# Designing a nanobody against a bacterial plasmid stabilization system protein

The target is a bacterial plasmid stabilization system protein, or possibly one domain of it: MRLDRTPHFLRAYNKAPKQIQAAFDKQVALLLENLHHPSLRAKKYGVAGDVWQARINDDWRFYFKIAGDVYRMEEIKKHPKK

The starting nanobody, numbered sequentially rather than by an antibody scheme: QLQLVESGGGLVQPGGSLRLSCEASGFTVSTAITYWYRQAPGKQRELVAFINGFGNIYYADSVKGRFTISRDNAKNTVYLQMNSLRPEDTAIYYCVTLVFWGNSGQRYWGKGTPVTVSS

Computed backbone of the complex, before any changes:
Amino acid sequence: MRLDRTPHFLRAYNKAPKQIQAAFDKQVALLLENLHHPSLRAKKYGVAGDVWQARINDDWRFYFKIAGDVYRMEEIKKHPKK
Amino acid sequence: QLQLVESGGGLVQPGGSLRLSCEASGFTVSTAITYWYRQAPGKQRELVAFINGFGNIYYADSVKGRFTISRDNAKNTVYLQMNSLRPEDTAIYYCVTLVFWGNSGQRYWGKGTPVTVSS
Repeated sequence: MRLDRTPHFLRAYNKAPKQIQAAFDKQVALLLENLHHPSLRAKKYGVAGDVWQARINDDWRFYFKIAGDVYRMEEIKKHPKK
Repeated sequence: QLQLVESGGGLVQPGGSLRLSCEASGFTVSTAITYWYRQAPGKQRELVAFINGFGNIYYADSVKGRFTISRDNAKNTVYLQMNSLRPEDTAIYYCVTLVFWGNSGQRYWGKGTPVTVSS
């Protein structure tokens, strides 16, 4: 699998705290090895099912699409409390 | 042509130290994410540490306080200083980089450098 990053994702990543950048980089390493790694808690998001959500930590999530052998990073943001 | 060359592995007694090097060519390590993985015989590969292009660093809990990752941009090289080595650190250590061409990233693997910690 390869990794792609949208310009929007890059801007959001660069604004995130340093600890979150490092935590995301850890999670993407796990993703590239195994989409179903338990720490990711990766799941399809929304009705169309073409966007995935995965966990960075209790407070932060990232969002990606799968296109062939590419994971495309779409968004990184603080998860609303629920 | 992209290349990663690990060096610095070997045989060392428990409590000893080794410094692994990962020299890159064909790309600039300062804009990549460089990981150290290790794999012991019969075990799954594990992430040990990484340094990203912004200098953010991660250590696995099993190595925190004993291992230090660093980058020398002038030499295009990433290091892993391994102190207080234990028999459990015995593995083949792989340098892996996630290299970006614009927005697209691809992983490249070194061939590995073996580390043995035993009396």

Every structure and binding outcome here is a computational prediction, not a measurement.

## 1. What does Phe100Val do?

The model rates this mutant less likely to bind than the starting design, which remains the running best. Phe100, in the binder's CDR3 loop, rests against the target's Leu3 and Arg5. With valine, the nanobody has no reliable placement, perhaps because the short side chain cannot cover the surface that the ring does.

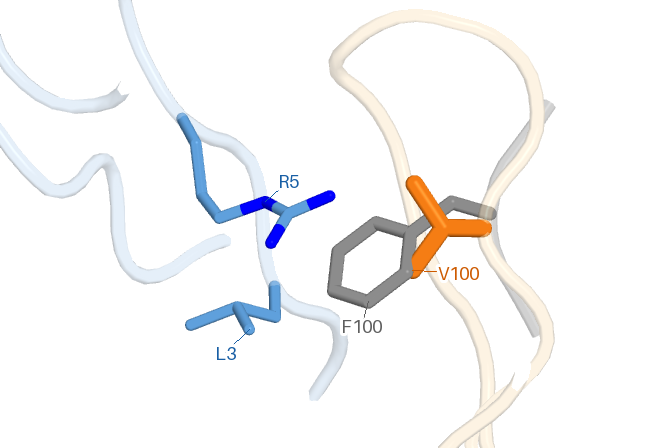
Phe100Val beside target Leu3 and Arg5, with the old side chain in gray, the new one in orange and target residues in blue. Only one of the repeated predictions is pictured each time, with dashes for its possible hydrogen bonds; the text counts only contacts that most of the models share.

## 2. How does Asn52Gln + Tyr58Phe fare?

Binding is less likely, by the model, and both mutations are dropped. In CDR2, Asn52 hydrogen-bonds to the target's Tyr13 and Asp25, while Tyr58 lies against target Lys26. The mutant's pose is uncertain. A longer amide could overshoot its partners, or the tyrosine hydroxyl could matter, but the two effects cannot be separated.

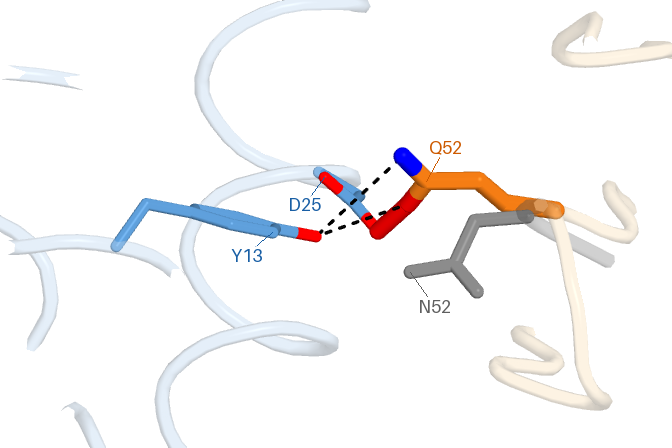
Asn52Gln with target Tyr13 and Asp25.

## 3. What about Phe54Val + Gly105Ile + Arg107Gly?

This mutant is predicted to be far less likely to bind, so the starting design stays. Originally, CDR2's Phe54 meets target Tyr13, and CDR3's Gly105 makes a backbone-to-backbone hydrogen bond with target Leu3. Nearby, Arg107 leans on target Leu32, hydrogen-bonds to its backbone and forms a salt bridge with target Glu33.

The model cannot place the mutant with confidence. Glycine cannot supply that salt bridge, but any of the mutations could contribute to the decline.

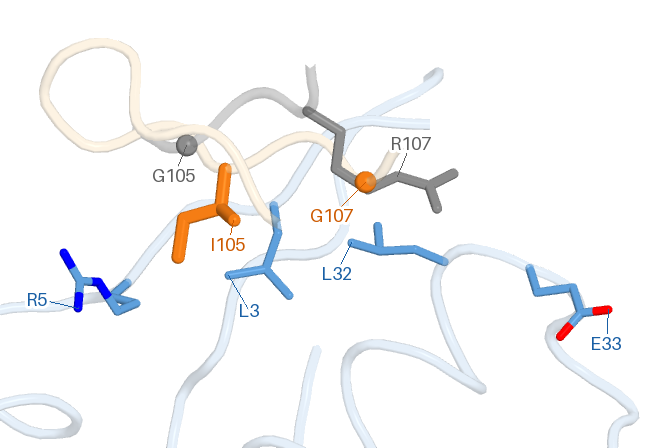
Gly105Ile and Arg107Gly with target Leu3, Arg5, Leu32 and Glu33.

## 4. What happens with Phe54Leu + Asn56Gln?

The model finds this CDR2 mutant more likely to bind, and it becomes the running best. Where Phe54 rests on target Tyr13, Leu54 only grazes the target's Tyr13 and Gln21. Gln56 keeps the asparagine's hydrogen bond to Gln21 and also reaches target Lys18, lying against it and hydrogen-bonding to its backbone. The binder's Asn52 loses its bond to Tyr13. Glutamine's extra reach is a plausible benefit, though the pair does not isolate it.

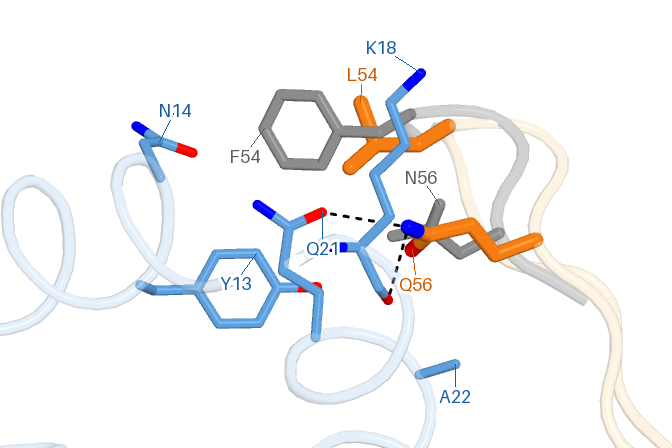
Asn56Gln and Phe54Leu near target Tyr13, Lys18 and Gln21.

## 5. What is the effect of Phe50Ile?

It leaves the nanobody less likely to bind in the model, and is not kept. Phe50, in CDR2, spreads across Ala22, Asp25 and Lys26 on a target helix. Isoleucine retains only Lys26. Both side chains are hydrophobic, so shape and coverage seem to make the difference.

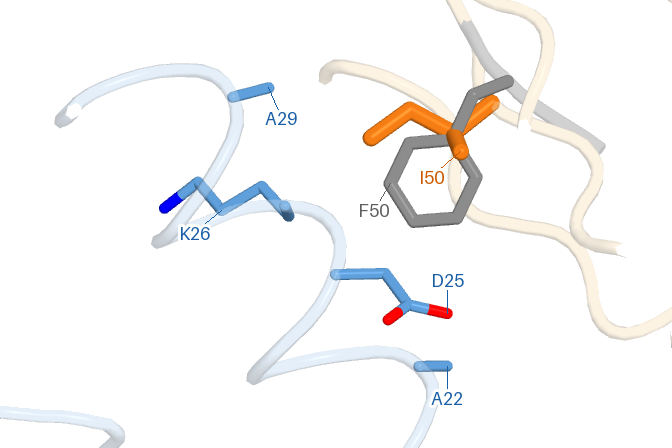
Phe50Ile with target Ala22, Asp25, Lys26 and Ala29.

## 6. How does Tyr35Leu + Phe50Pro + Asn103Ser compare?

By the model, it is far less likely to bind than the running best, which stands. CDR1's Tyr35 sits against target Ala29, which leucine hardly reaches. Pro50 keeps target Lys26 but gives up Ala22 and Asp25.

In CDR3, Ser103 preserves the asparagine's backbone bond and packing with target Arg5. It gains a hydrogen bond to target Asp4 as the binder's Ser104 loses its own. Thinner coverage of the helix may be the main cost, and proline could also strain the binder's backbone.

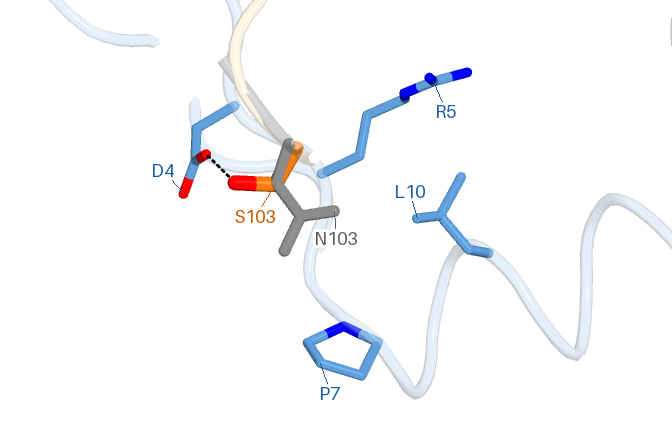
Asn103Ser with target Asp4, Arg5, Pro7 and Leu10.

## 7. What does Leu98Trp change?

Predicted binding becomes far less likely, so leucine stays. In the running best, this CDR3 residue only brushes the target's Leu3 and Leu32. With tryptophan, no dependable pose emerges. Light contact need not mean spare room, and the bulky indole may simply not fit.

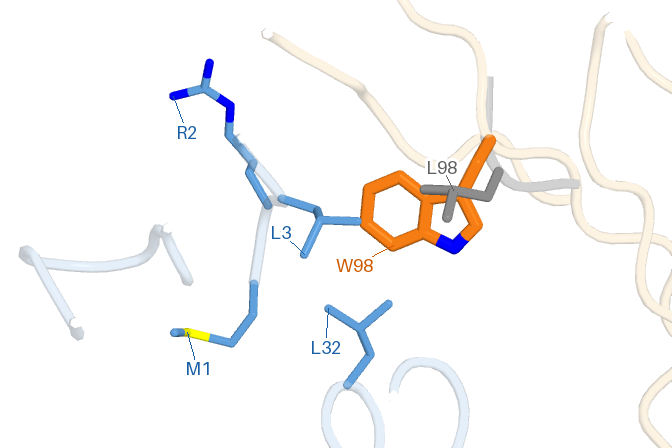
Leu98Trp with target Met1, Arg2, Leu3 and Leu32.

## 8. Where does Tyr35Phe land?

The mutant is about as likely to bind as the running best, by the model, and is not adopted. Either ring in this CDR1 position rests on target Ala29, although the binder's Gln56 loses its packing against target Lys18 in the mutant. The hydroxyl appears to add little in this design.

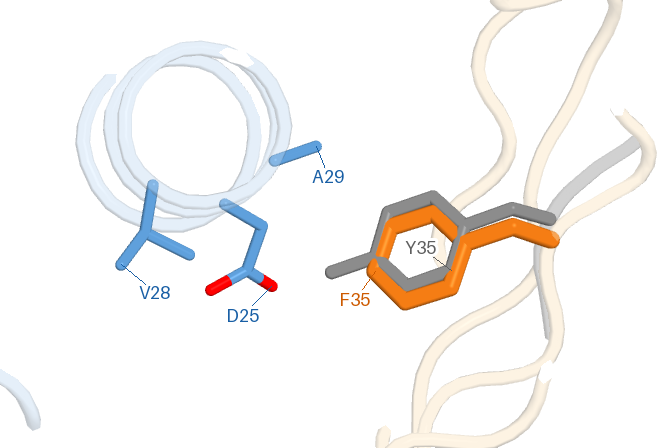
Tyr35Phe with target Asp25, Val28 and Ala29.

## 9. What comes of Phe50Tyr?

The model judges it far less likely to bind, and the running best is unchanged. Phenylalanine's fit against the target's Ala22, Asp25 and Lys26 gives way to an uncertain placement. Tyrosine adds only a hydroxyl, which suggests that the ring's tip has no room for one, or no partner to satisfy it.

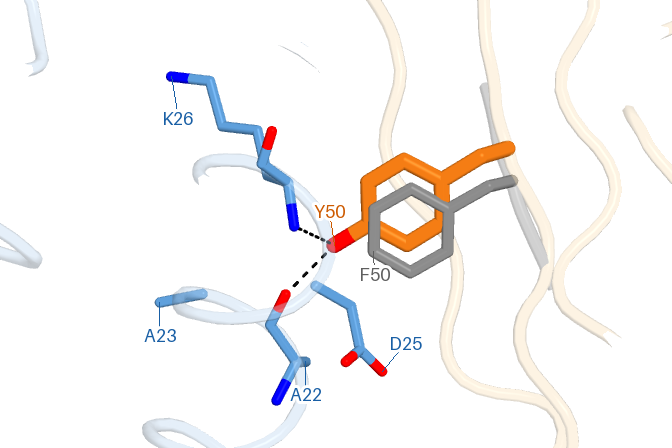
Phe50Tyr with target Ala22, Ala23, Asp25 and Lys26.

## 10. How does Ile33Leu + Tyr35His + Phe100Tyr turn out?

This combination is far less likely to bind, according to the model, and is discarded. In CDR1, Leu33 meets target Asp25 as isoleucine does, and in CDR3, Tyr100 keeps the ring's contacts with target Leu3 and Arg5. The visible loss is at His35, which only skims target Ala29. A smaller, more polar ring may suit that methyl group poorly, but the other mutations could share the blame.

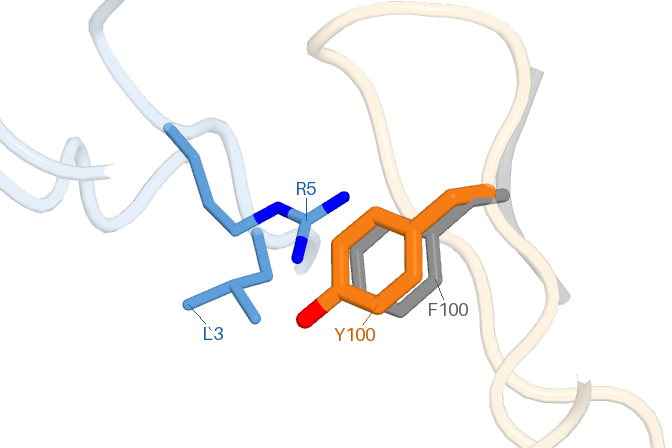
Phe100Tyr with target Leu3 and Arg5.

## 11. What does Ser104Ile do?

The nanobody becomes more likely to bind, by the model, and Ile104 joins the running best. This CDR3 position trades serine's hydrogen bond to target Asp4 for packing against the target's Arg2 and Asp4. Elsewhere, the binder's Gln56 loses its packing with target Lys18.

Charged residues have nonpolar carbons in their stems, and alternate residues of a strand point the same way. Isoleucine plausibly gains more by covering those stems than serine does from a bond that competes with water.

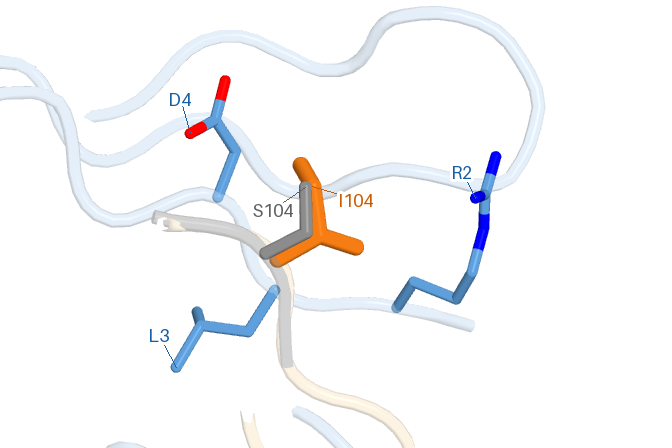
Ser104Ile with target Arg2, Leu3 and Asp4.

## 12. What about Phe50Leu + Trp101Phe + Asn103Gln?

Binding is predicted to be more likely, and all three mutations carry forward. In CDR2, Leu50 keeps the ring's contacts with target Asp25 and Lys26. In CDR3, neither residue at 101 touches the target steadily. Gln103 retains the backbone bond and packing with target Arg5, adding a hydrogen bond to target Asp4 and contact with target Pro7.

The binder's Tyr35 gains a hydrogen bond to the Asp25 backbone, and Gln56 swaps its bond to target Lys18's backbone for packing. Gln103's longer reach is an appealing explanation, but no single mutation can claim the gain.

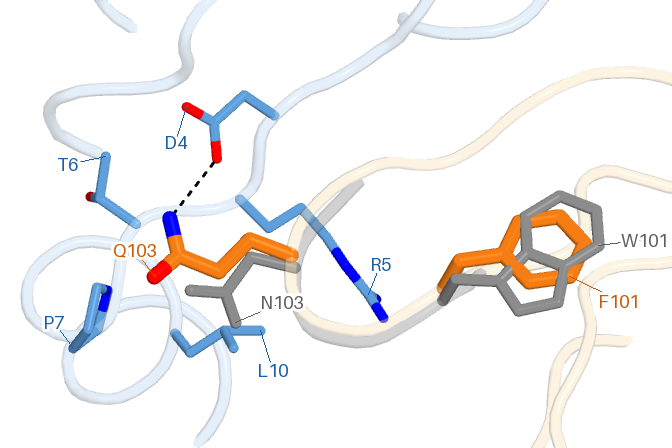
Asn103Gln and Trp101Phe with target Asp4, Arg5 and Pro7.

## 13. How does Gly105Ala fare?

In the model this CDR3 mutant is less likely to bind, so glycine remains. The backbone bond to target Leu3 survives, but the binder's Phe100 loses contact with Leu3, while its Trp109 picks up target Glu33. Even a methyl group may be enough to shift how the loop sits on the target strand.

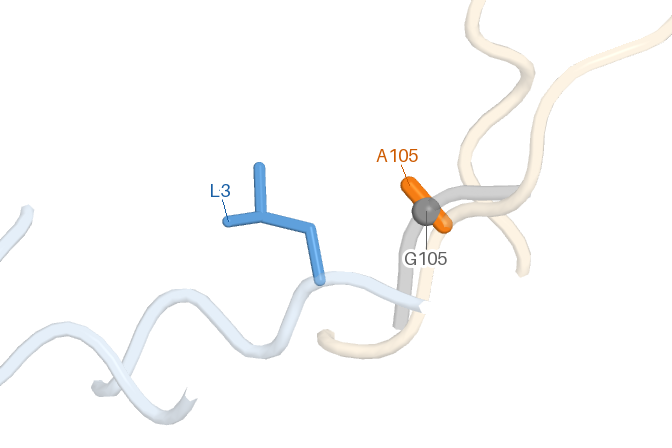
Gly105Ala with target Leu3.

## 14. What happens with Gln56Asn?

The predicted likelihood of binding is about the same, and Gln56 stays. Back in this CDR2 position, asparagine still touches target Lys18 and hydrogen-bonds to target Gln21, losing only the packing against Gln21. Either amide seems to serve here, which cautions against crediting glutamine alone for mutant 4.

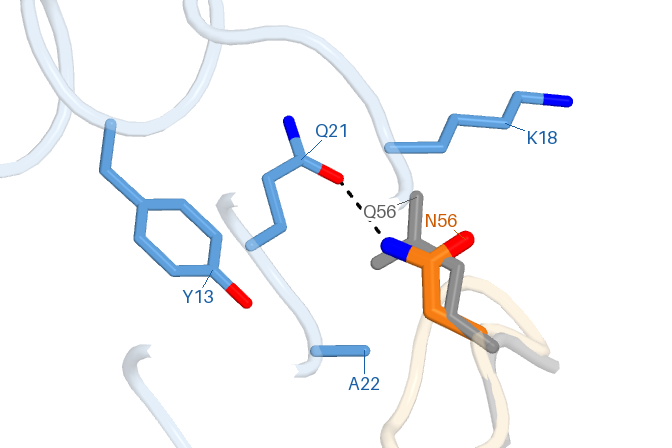
Gln56Asn with target Tyr13, Lys18, Gln21 and Ala22.

## 15. What is the effect of Gln103Val + Gly105Ala?

The model makes this CDR3 pair far less likely to bind, and neither is kept. The backbone bonds to target Arg5 and Leu3 persist. However, Val103 merely touches target Asp4 instead of hydrogen-bonding to it, and loses the packing with target Arg5 and Pro7. The binder's Phe100 again leaves Leu3. The drop exceeds that of Gly105Ala alone, suggesting an added cost for a short, nonpolar residue at 103.

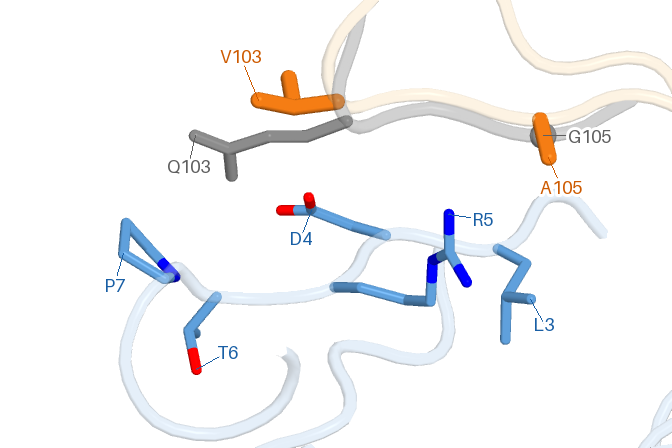
Gln103Val and Gly105Ala with target Leu3, Asp4, Arg5 and Pro7.

## 16. Where does Gln103Asn + Ile104Ser land?

Restoring these starting CDR3 residues makes binding less likely, by the model, so the running best holds. Asn103 keeps only the backbone bond to target Arg5. Ser104 hydrogen-bonds to target Asp4 in place of isoleucine's packing, and the binder's Gln106 loses target Arg2. Framework Tyr37 gains a hydrogen bond to target Ala29's backbone and contact with target Glu33, apparently too little to offset the looser fit along the strand.

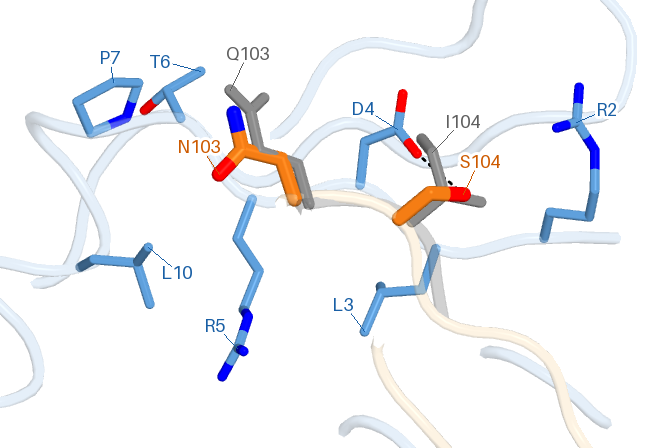
Gln103Asn and Ile104Ser with target Arg2, Asp4, Arg5 and Pro7.

## The resulting design

The best design overall is mutant 12, which carries Phe50Leu + Phe54Leu + Asn56Gln + Trp101Phe + Asn103Gln + Ser104Ile. The model is confident in its interface and finds it far more likely to bind than the start.

Its sequence: QLQLVESGGGLVQPGGSLRLSCEASGFTVSTAITYWYRQAPGKQRELVALINGLGQIYYADSVKGRFTISRDNAKNTVYLQMNSLRPEDTAIYYCVTLVFFGQIGQRYWGKGTPVTVSS

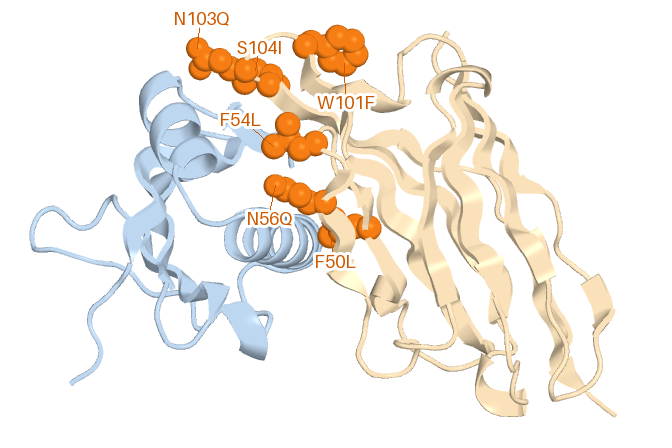
The final complex, with the target in pale blue, the binder in pale orange and side chains that differ from the start as orange spheres.

## What this target wants from a binder

Along the target strand from Arg2 to Arg5, the predictions favor a CDR3 that pairs backbone to backbone through positions 103 and 105, then covers the neighboring side chains. That means a long, polar Gln103, a hydrophobic Ile104, a minimal Gly105 and an aromatic Phe100. Backbone bonds alone seem insufficient, since they survive in several poorer mutants.

Against the target's helical surface, the predictions favor tyrosine or phenylalanine at binder position 35, over target Ala29. Position 50 appears to need a nonpolar side chain that reaches both target Asp25 and Lys26, as leucine and phenylalanine do.

Polar contacts complete the modelled interface. The binder's Asn52 hydrogen-bonds to target Tyr13 and Asp25 in the final design, either amide at 56 serves target Gln21, and Arg107 and framework Arg45 form salt bridges with target Glu33. Asn52 and these arginines are never changed alone, so their individual worth is less certain.

The predictions argue against shrinking Phe100 to valine, enlarging Gly105, putting tryptophan at 98, or using isoleucine or tyrosine at 50. Combinations with leucine or histidine at 35, proline at 50, valine at 103 or glycine at 107 also fare badly, though the blame there is harder to assign.